A tyrosine stands on one of the target's strands, with the nanobody's CDR3 loop gathered around its ring. The target is a leucine-rich repeat domain-containing protein from Okeania, possibly just one domain of it. Every structure and binding effect here is computed, and nothing has been measured.

Target sequence: MNFPKTNQQNQIPRRFRERIQVAKDKKLKELNLSNVSLSRDDEILTEIPTEVWKLEQLEVLNLRNNQLTNISESISKLTNLTRLYLGGNQLTTIPDSISKLRNLTGLDLSDNQLKNIPESISKLINLTGLYLGGNQLTNIPESITQLTNLIRLDLSDNQLTTIPDTNLRN

Starting nanobody: EVQLVESGGGLVQPGGSLRLSCTASGMSSGYGSMGWYRQAPGNQRELAATIYRDGSTEYADSVKGRFTISRDKNTVYLQMNSLKPEDTAVYYCHLELYESDYGLYDYWGQGTQVTVSS

Backbone model:
């Protein structure tokens, strides 16, 4: 059986490589790696390029509509993030290290394959918008009620049987 | 309330040029990207060109070198030179917008027909 050697640099779509390079060269605070294409598999990310973890200045990271199945623990290096968009991927879990992103005000995890959310999500006390719609969630941690800054909590299209008592529901 | 107004489509001979424009109004926040996707009969919608908030641009390989996207305030322009019959499609303005509820939403124009005679 052949196991071809994988080179992440060679597997990253050129358009994303170019955008990452610009963000690196200009120390941009926002990086857009989203995809709307429906017809080209080589234009879609299956993993976050490792060079992204070096961009510690980032405040906005947009990874919408790719084919990500997991998020590296290295996400914790991006401590300046205020907005993280991961909607429309294939995520089954979220790492506990997400809780290190204390500056997050917006977190979009919509349209993934999540069955649960880590208890540590409640440490993201600055969250104002949390989007969890279109997943496979059967419950939400009761500690979510500690996110008192939420203006928007989207739980639509899940498999929830109970929802923690908050003053903000979708 | 967000509105995208497109113009500039039409019928042109091979080798000709067209200039598309799209103006966004009703926005309460900044955008992530703005540009055009195109859809030929029988095909799925595909990227033609986009411009990002930081001013960087992206083009489909099939149009690179012939199409140029640019921005002036809330309006983006697509200069389409050396047009080929393969460029015939409906061109849809696309806006990726950061909203005040911290969501990120896609907005689409109604589409403008570009036809390059064969």
């Amino acid at each position: 059986m052949n196991f071809p050697k994988t080179n992440q640099q060679n597997q990253i779509p050129r358009r994303f490589r170019e955008r990452i390079q610009v963000a690196k060269d200009k120390k941009l605070k926002e990086l857009n790696l989203s995809n709307v294409s429906l017809s080209r598999d080589d234009e879609i990310l299956t993993e976050i390029p490792t060079e992204v973890w070096k961009l510690e200045q980032l405040e906005v990271l947009n990874l919408r509509n790719n084919q990500l199945t997991n998020i590296s623990e290295s996400i914790s290096k991006l401590t300046n993030l205020t907005r993280l968009y991961l909607g429309g991927n294939q995520l089954t879990t979220i790492p506990d290290s997400i809780s290190k992103l204390r500056n997050l005000t917006g977190l979009d995890l919509s349209d993934n394959q999540l069955k649960n959310i880590p208890e540590s999500i409640s440490k993201l006390i600055n969250l104002t918008g949390l989007y969890l719609g279109g997943n496979q969630l059967t419950n939400i941690p009761e500690s979510i009620t500690q996110l008192t800054n939420l203006i928007r909590l989207d739980l639509s299209d899940n498999q929830l049987t109970t929802i923690p008592d908050t003053n903000l529901r979708n | 309330e967000v509105q995208l107004v497109e113009s500039g489509g039409g019928l042109v001979q091979p080798g000709g040029s067209l200039r598309l424009s799209c103006t966004a109004s009703g926005m309460s926040s900044g955008y992530g990207s703005m540009g055009w996707y195109r859809q030929a009969p029988g095909n799925q919608r595909e990227l033609a060109a986009t411009i990002y908030r930081d001013g960087s641009t992206e083009y489909a390989d099939s149009v690179k070198g012939r199409f140029t996207i640019s921005r002036d305030k809330n309006t983006v322009y697509l200069q389409m030179n050396s047009l080929k019959p393969e460029d015939t499609a409906v061109y849809y303005c696309h806006l990726e917008l950061y909203e005040s509820d911290y969501g990120l939403y896609d907005y689409w124009g109604q589409g403008t027909q570009v036809t390059v005679s064969s």

Numbering runs sequentially along each chain, with no antibody scheme. That tyrosine is the target's Y85, and CDR3 also reaches the target's R64, R83 and Y131. CDR2 meets the target around R15, R19 and E30, while framework residues cover its V36. Every swap is in the binder, and each step is compared with the working design, meaning the best so far.

The first step is L104Y, and what it is predicted to do to binding is weaken it sharply. In CDR3, L104 lies against the target's R64 and Y85. With tyrosine there, no reliable bound arrangement emerges, so there are no new contacts to inspect. My inference is that the ring is too bulky for the spot.

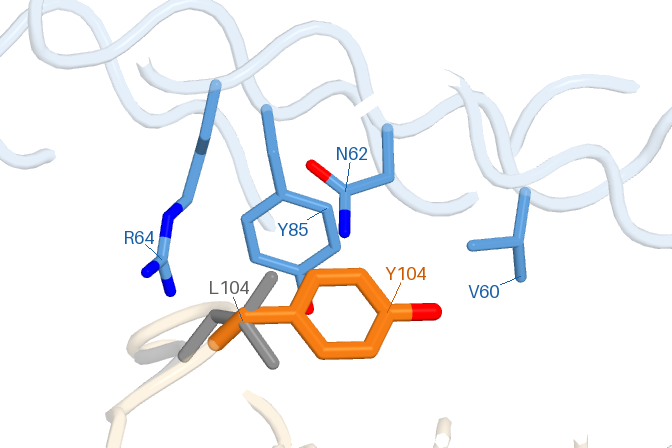
L104Y laid onto the earlier pose near target V60, N62, R64 and Y85, with the old side chain gray, the new one orange and target residues blue. Only one of the repeated predictions is pictured each time, with dashes for its possible hydrogen bonds; only those that persist from model to model count as bonds in the text.

The R53S+D106S variant shows greatly reduced binding in the model. R53 in CDR2 has a salt bridge to the target's E30, and D106 in CDR3 has one to the target's R64. S53 manages a hydrogen bond to E30, S106 finds no lasting partner, and the binder's E96 loses its own bridge to R64. Giving up complementary charges probably hurts, though I can't divide the cost between the swaps.

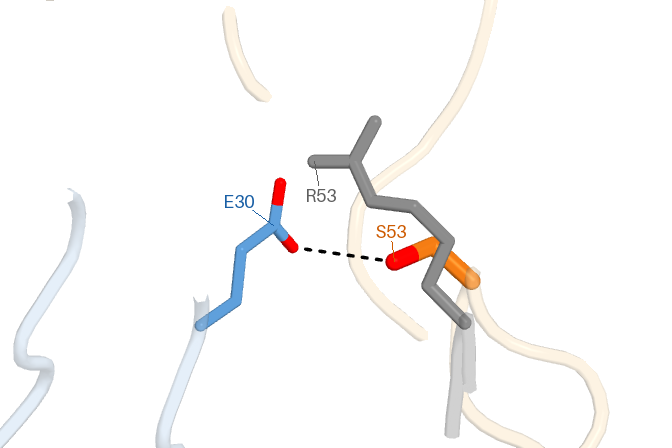
R53S beside the target's E30.

The likely effect of Y105T is that binding gets stronger. This CDR3 tyrosine only grazes the target's R64 and Y131, and threonine makes no consistent contact. The binder's Y102 even loses a backbone hydrogen bond to target Y85, so the contacts don't explain the gain. Y105T goes into the working design.

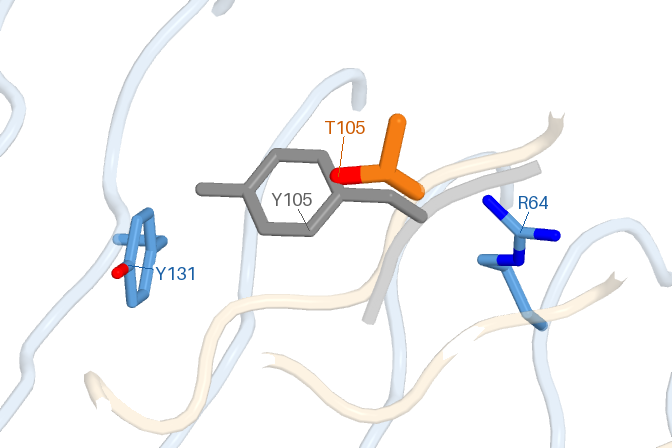
Y105T with the target's R64 and Y131.

What Y98D does to predicted binding is weaken it. Y98 in CDR3 rests on the target's V60 and Y85 and hydrogen-bonds to its N62. Aspartate still touches Y85, hydrogen-bonds to it and adds a salt bridge with target R83, but gives up V60 and N62. Further along, the binder's S100 and D101 gain backbone hydrogen bonds, while D101 loses its bridge to target R152 and a hydrogen bond to Y131. The new charge pair apparently can't make up for the tyrosine's reach.

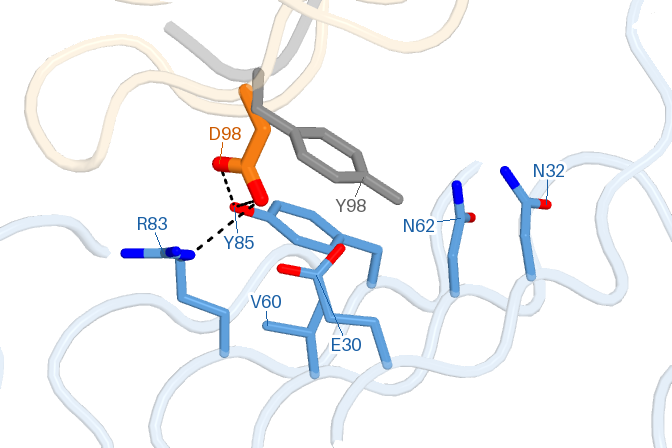
Y98D among the target's V60, N62, R83 and Y85.

The L104V variant shows improved binding in the prediction. Valine sits against the target's R64 and Y85 just as leucine does, so the partners alone don't explain it. A shorter, beta-branched side chain may fit more comfortably or steady the loop. The working design now carries Y105T+L104V.

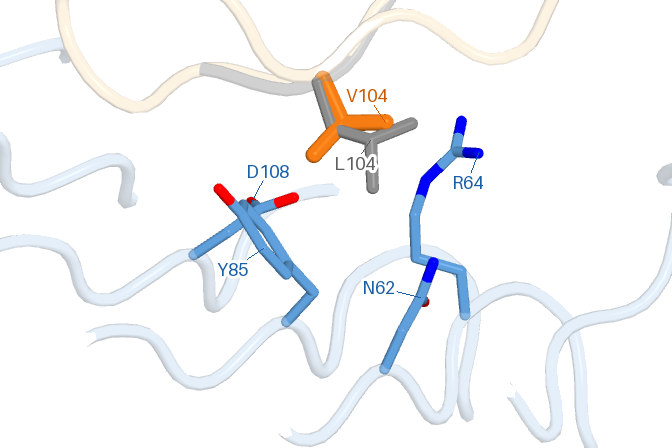
L104V near the target's N62, R64, Y85 and D108.

The likely effect of V104Y is that binding gets much weaker. Valine's snug contact with target R64 and Y85 gives way to a complex that can't be modelled with confidence. Tyrosine behaves this way in both backgrounds, which supports the idea of limited room at 104.

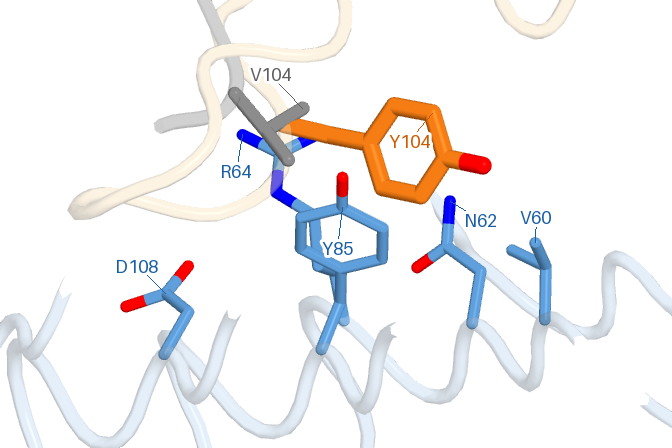
V104Y laid onto the earlier pose near the target's N62, R64 and Y85.

With Y98F+Y102F, the computed result is a steep drop in binding. Each CDR3 swap removes only a hydroxyl. F98 keeps the target's Y85 but loses V60 and the hydrogen bond to N62. Y102 lies across the target's R83, T105, G106, T128 and G129, whereas F102 merely brushes Y131. The binder's D54 also loses its salt bridge to target R19. One or both hydroxyls may help seat the loop on this polar surface.

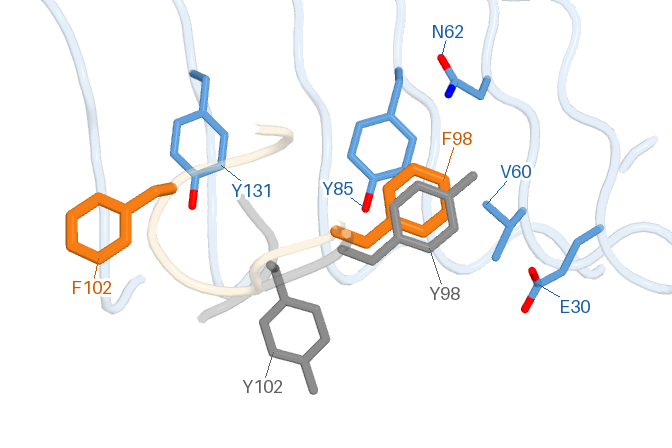
Y98F+Y102F, with the old binder laid onto the new pose, near target V60, N62, Y85 and Y131.

The E96K+Y98H variant shows far poorer predicted binding. E96 in CDR3 hydrogen-bonds to the target's N32, S34 and N62 and pairs with its R64, while Y98 covers V60 and Y85. After the swaps, the model settles on no trustworthy placement. Lysine would put a positive charge beside R64 and can't accept hydrogen bonds as glutamate does. That makes it a natural suspect, but histidine may contribute too.

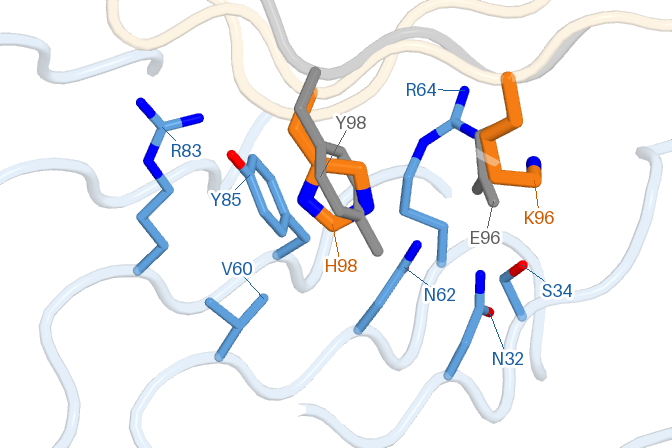
E96K+Y98H laid onto the earlier pose near the target's N32, S34, N62, R64 and Y85.

The likely effect of E99D is that binding gets weaker. E99 in CDR3 hardly reaches the target's R83, and D99 only skims its Y131. The clearer changes are nearby: the binder's D101 and G103 lose hydrogen bonds to Y131, and Y102 comes off target G129. Position 99 may matter through the shape of the loop.

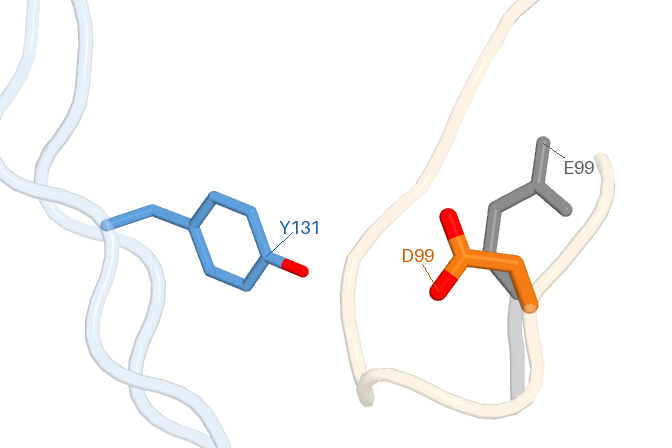
E99D with the target's Y131.

What E99Y is expected to do to binding is weaken it greatly. Glutamate's faint contact with target R83 disappears, tyrosine gains no stable partner, and the binder's D54 loses its bridge to target R19. The local contacts don't account for so large a drop. Charge can't be the whole story at 99 either, since aspartate keeps it and still falls short.

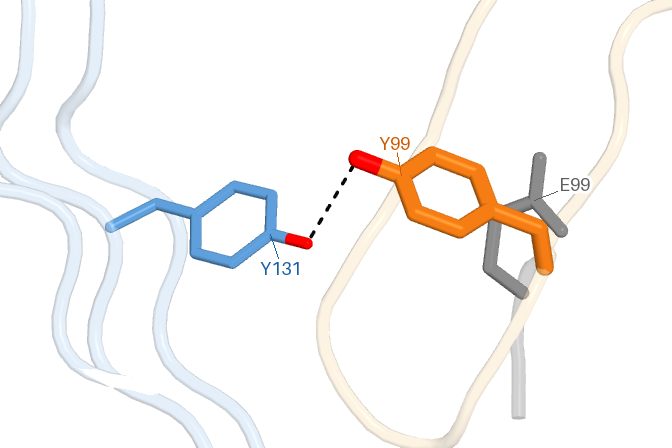
E99Y with the target's Y131.

The Y102W+G103L variant shows reduced binding in the model. Tryptophan keeps the target's T128 and G129 but trades R83, T105 and G106 for Y131 and R152, with a hydrogen bond to Y131. Leucine loses glycine's backbone hydrogen bond to Y131 and makes only glancing contact. The binder's S100 and D101 pick up backbone bonds to target Y85, while D101 lets go of Y131 and Y98 leaves V60. The combined bulk seems to push CDR3 into a less favorable arrangement.

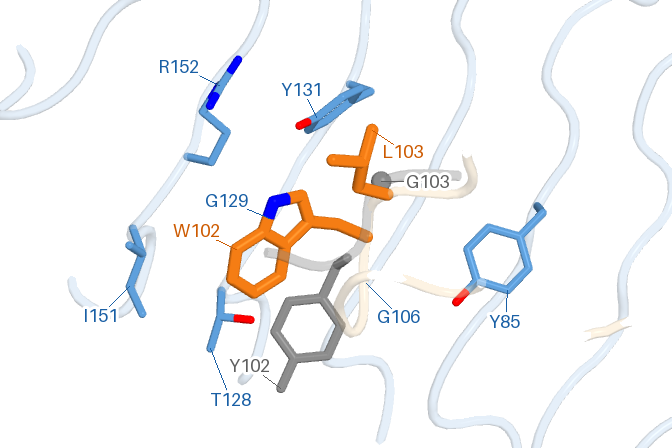
Y102W+G103L among the target's Y85, T128, G129, Y131 and R152.

The likely effect of Y98R+V104L is that binding gets far weaker. R98 abandons the target's V60, N62 and Y85 for a salt bridge with E30, and ends up close to the like-charged R83. L104 touches the same R64 and Y85 as valine. The binder's D54 and Y102 also lose their contacts with target R19 and G129, respectively. Repulsion plausibly contributes, but the return to leucine undoes an earlier gain, so arginine can't take all the blame.

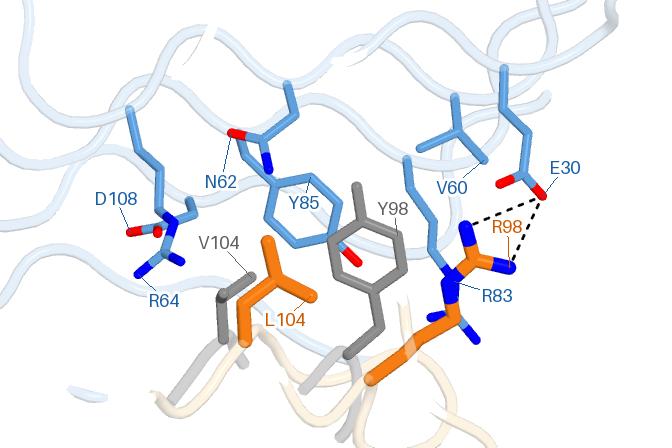
Y98R+V104L near the target's E30, R64, R83 and Y85.

For Y98D+D101W, the prediction is a large loss of binding. The swaps remove the ring that covers target V60 and Y85, along with the CDR3 aspartate that hydrogen-bonds to target Y131. No dependable complex results. Y98D alone still gave a defined pose, so tryptophan may add to the trouble, though that earlier step had leucine at 104.

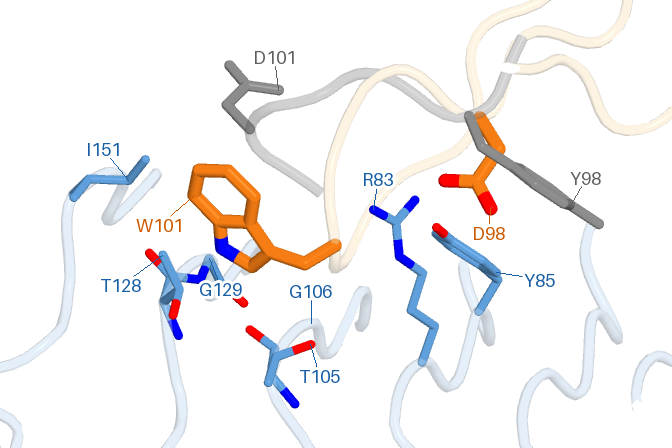
Y98D+D101W laid onto the earlier pose near the target's R83, Y85, T128 and G129.

The D54E+G103P variant shows improved binding in the model. In CDR2, E54 keeps aspartate's salt bridge to target R19 and its contact with L28. Proline replaces glycine's backbone hydrogen bond to target Y131 with packing against Y131 and D108. The binder's D101 swaps a hydrogen bond to Y131 for one to T128, and Y102 moves from the target's R83 and T105 to R152. Proline may stiffen the loop in a useful shape, but neither swap is tested alone. Both join the working design.

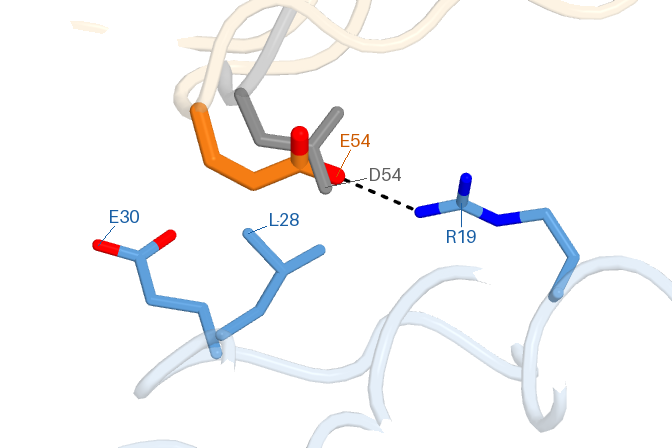
D54E beside the target's R19, L28 and E30.

The likely effect of P103F is that binding gets weaker. Phenylalanine rests on the same target D108 and Y131, but the binder's D101 returns from T128 to Y131, and Y102 returns from R152 to R83 and T105. Since the direct partners stay the same, I suspect proline's compact shape or backbone constraint is what helps.

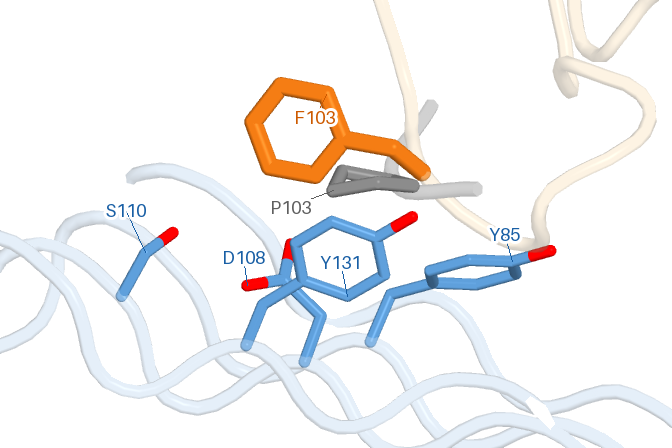
P103F near the target's Y85, D108 and Y131.

The best design overall is the start plus D54E+G103P+L104V+Y105T. It has a confidently modelled interface and is predicted to bind far better than the starting nanobody.

Final nanobody: EVQLVESGGGLVQPGGSLRLSCTASGMSSGYGSMGWYRQAPGNQRELAATIYREGSTEYADSVKGRFTISRDKNTVYLQMNSLKPEDTAVYYCHLELYESDYPVTDYWGQGTQVTVSS

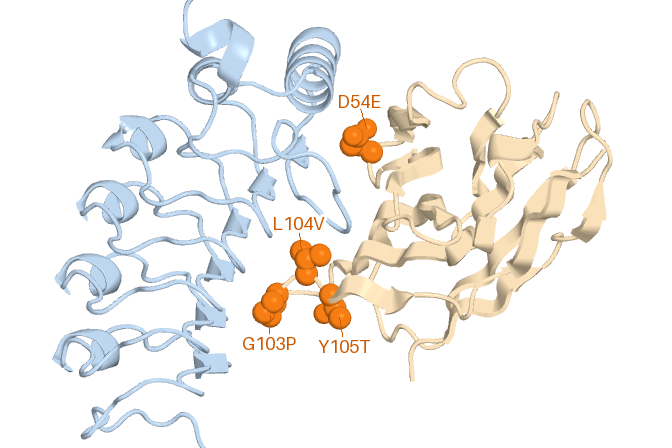
The final complex, with the target pale blue, the binder pale orange and side chains that differ from the start as orange spheres.

For this target, the predictions favor acidic binder residues facing its arginines: E54 at R19, E96 and D106 at R64, and D101 at R152. The binder's R53 complements the target's E30. These assignments rest on contacts and combined swaps. Binder E58 and D61 pair with target R15 and R14, and binder Y37, H94 and W108 cover V36, though no step tests these.

Within CDR3, the predictions favor tyrosine at 98 to reach the target's N62 and Y85, and a small hydrophobic valine at 104 against R64 and Y85. Proline suits 103, facing D108 and Y131, and threonine is preferred over tyrosine at 105. Keep glutamate at 99 despite its scant contact, and tyrosine at 102, where replacements are tried only in pairs. Avoid bulky aromatics at 103 and 104, be wary of positive charges near the target's R64 and R83, and don't trade away Y98 just to gain a salt bridge.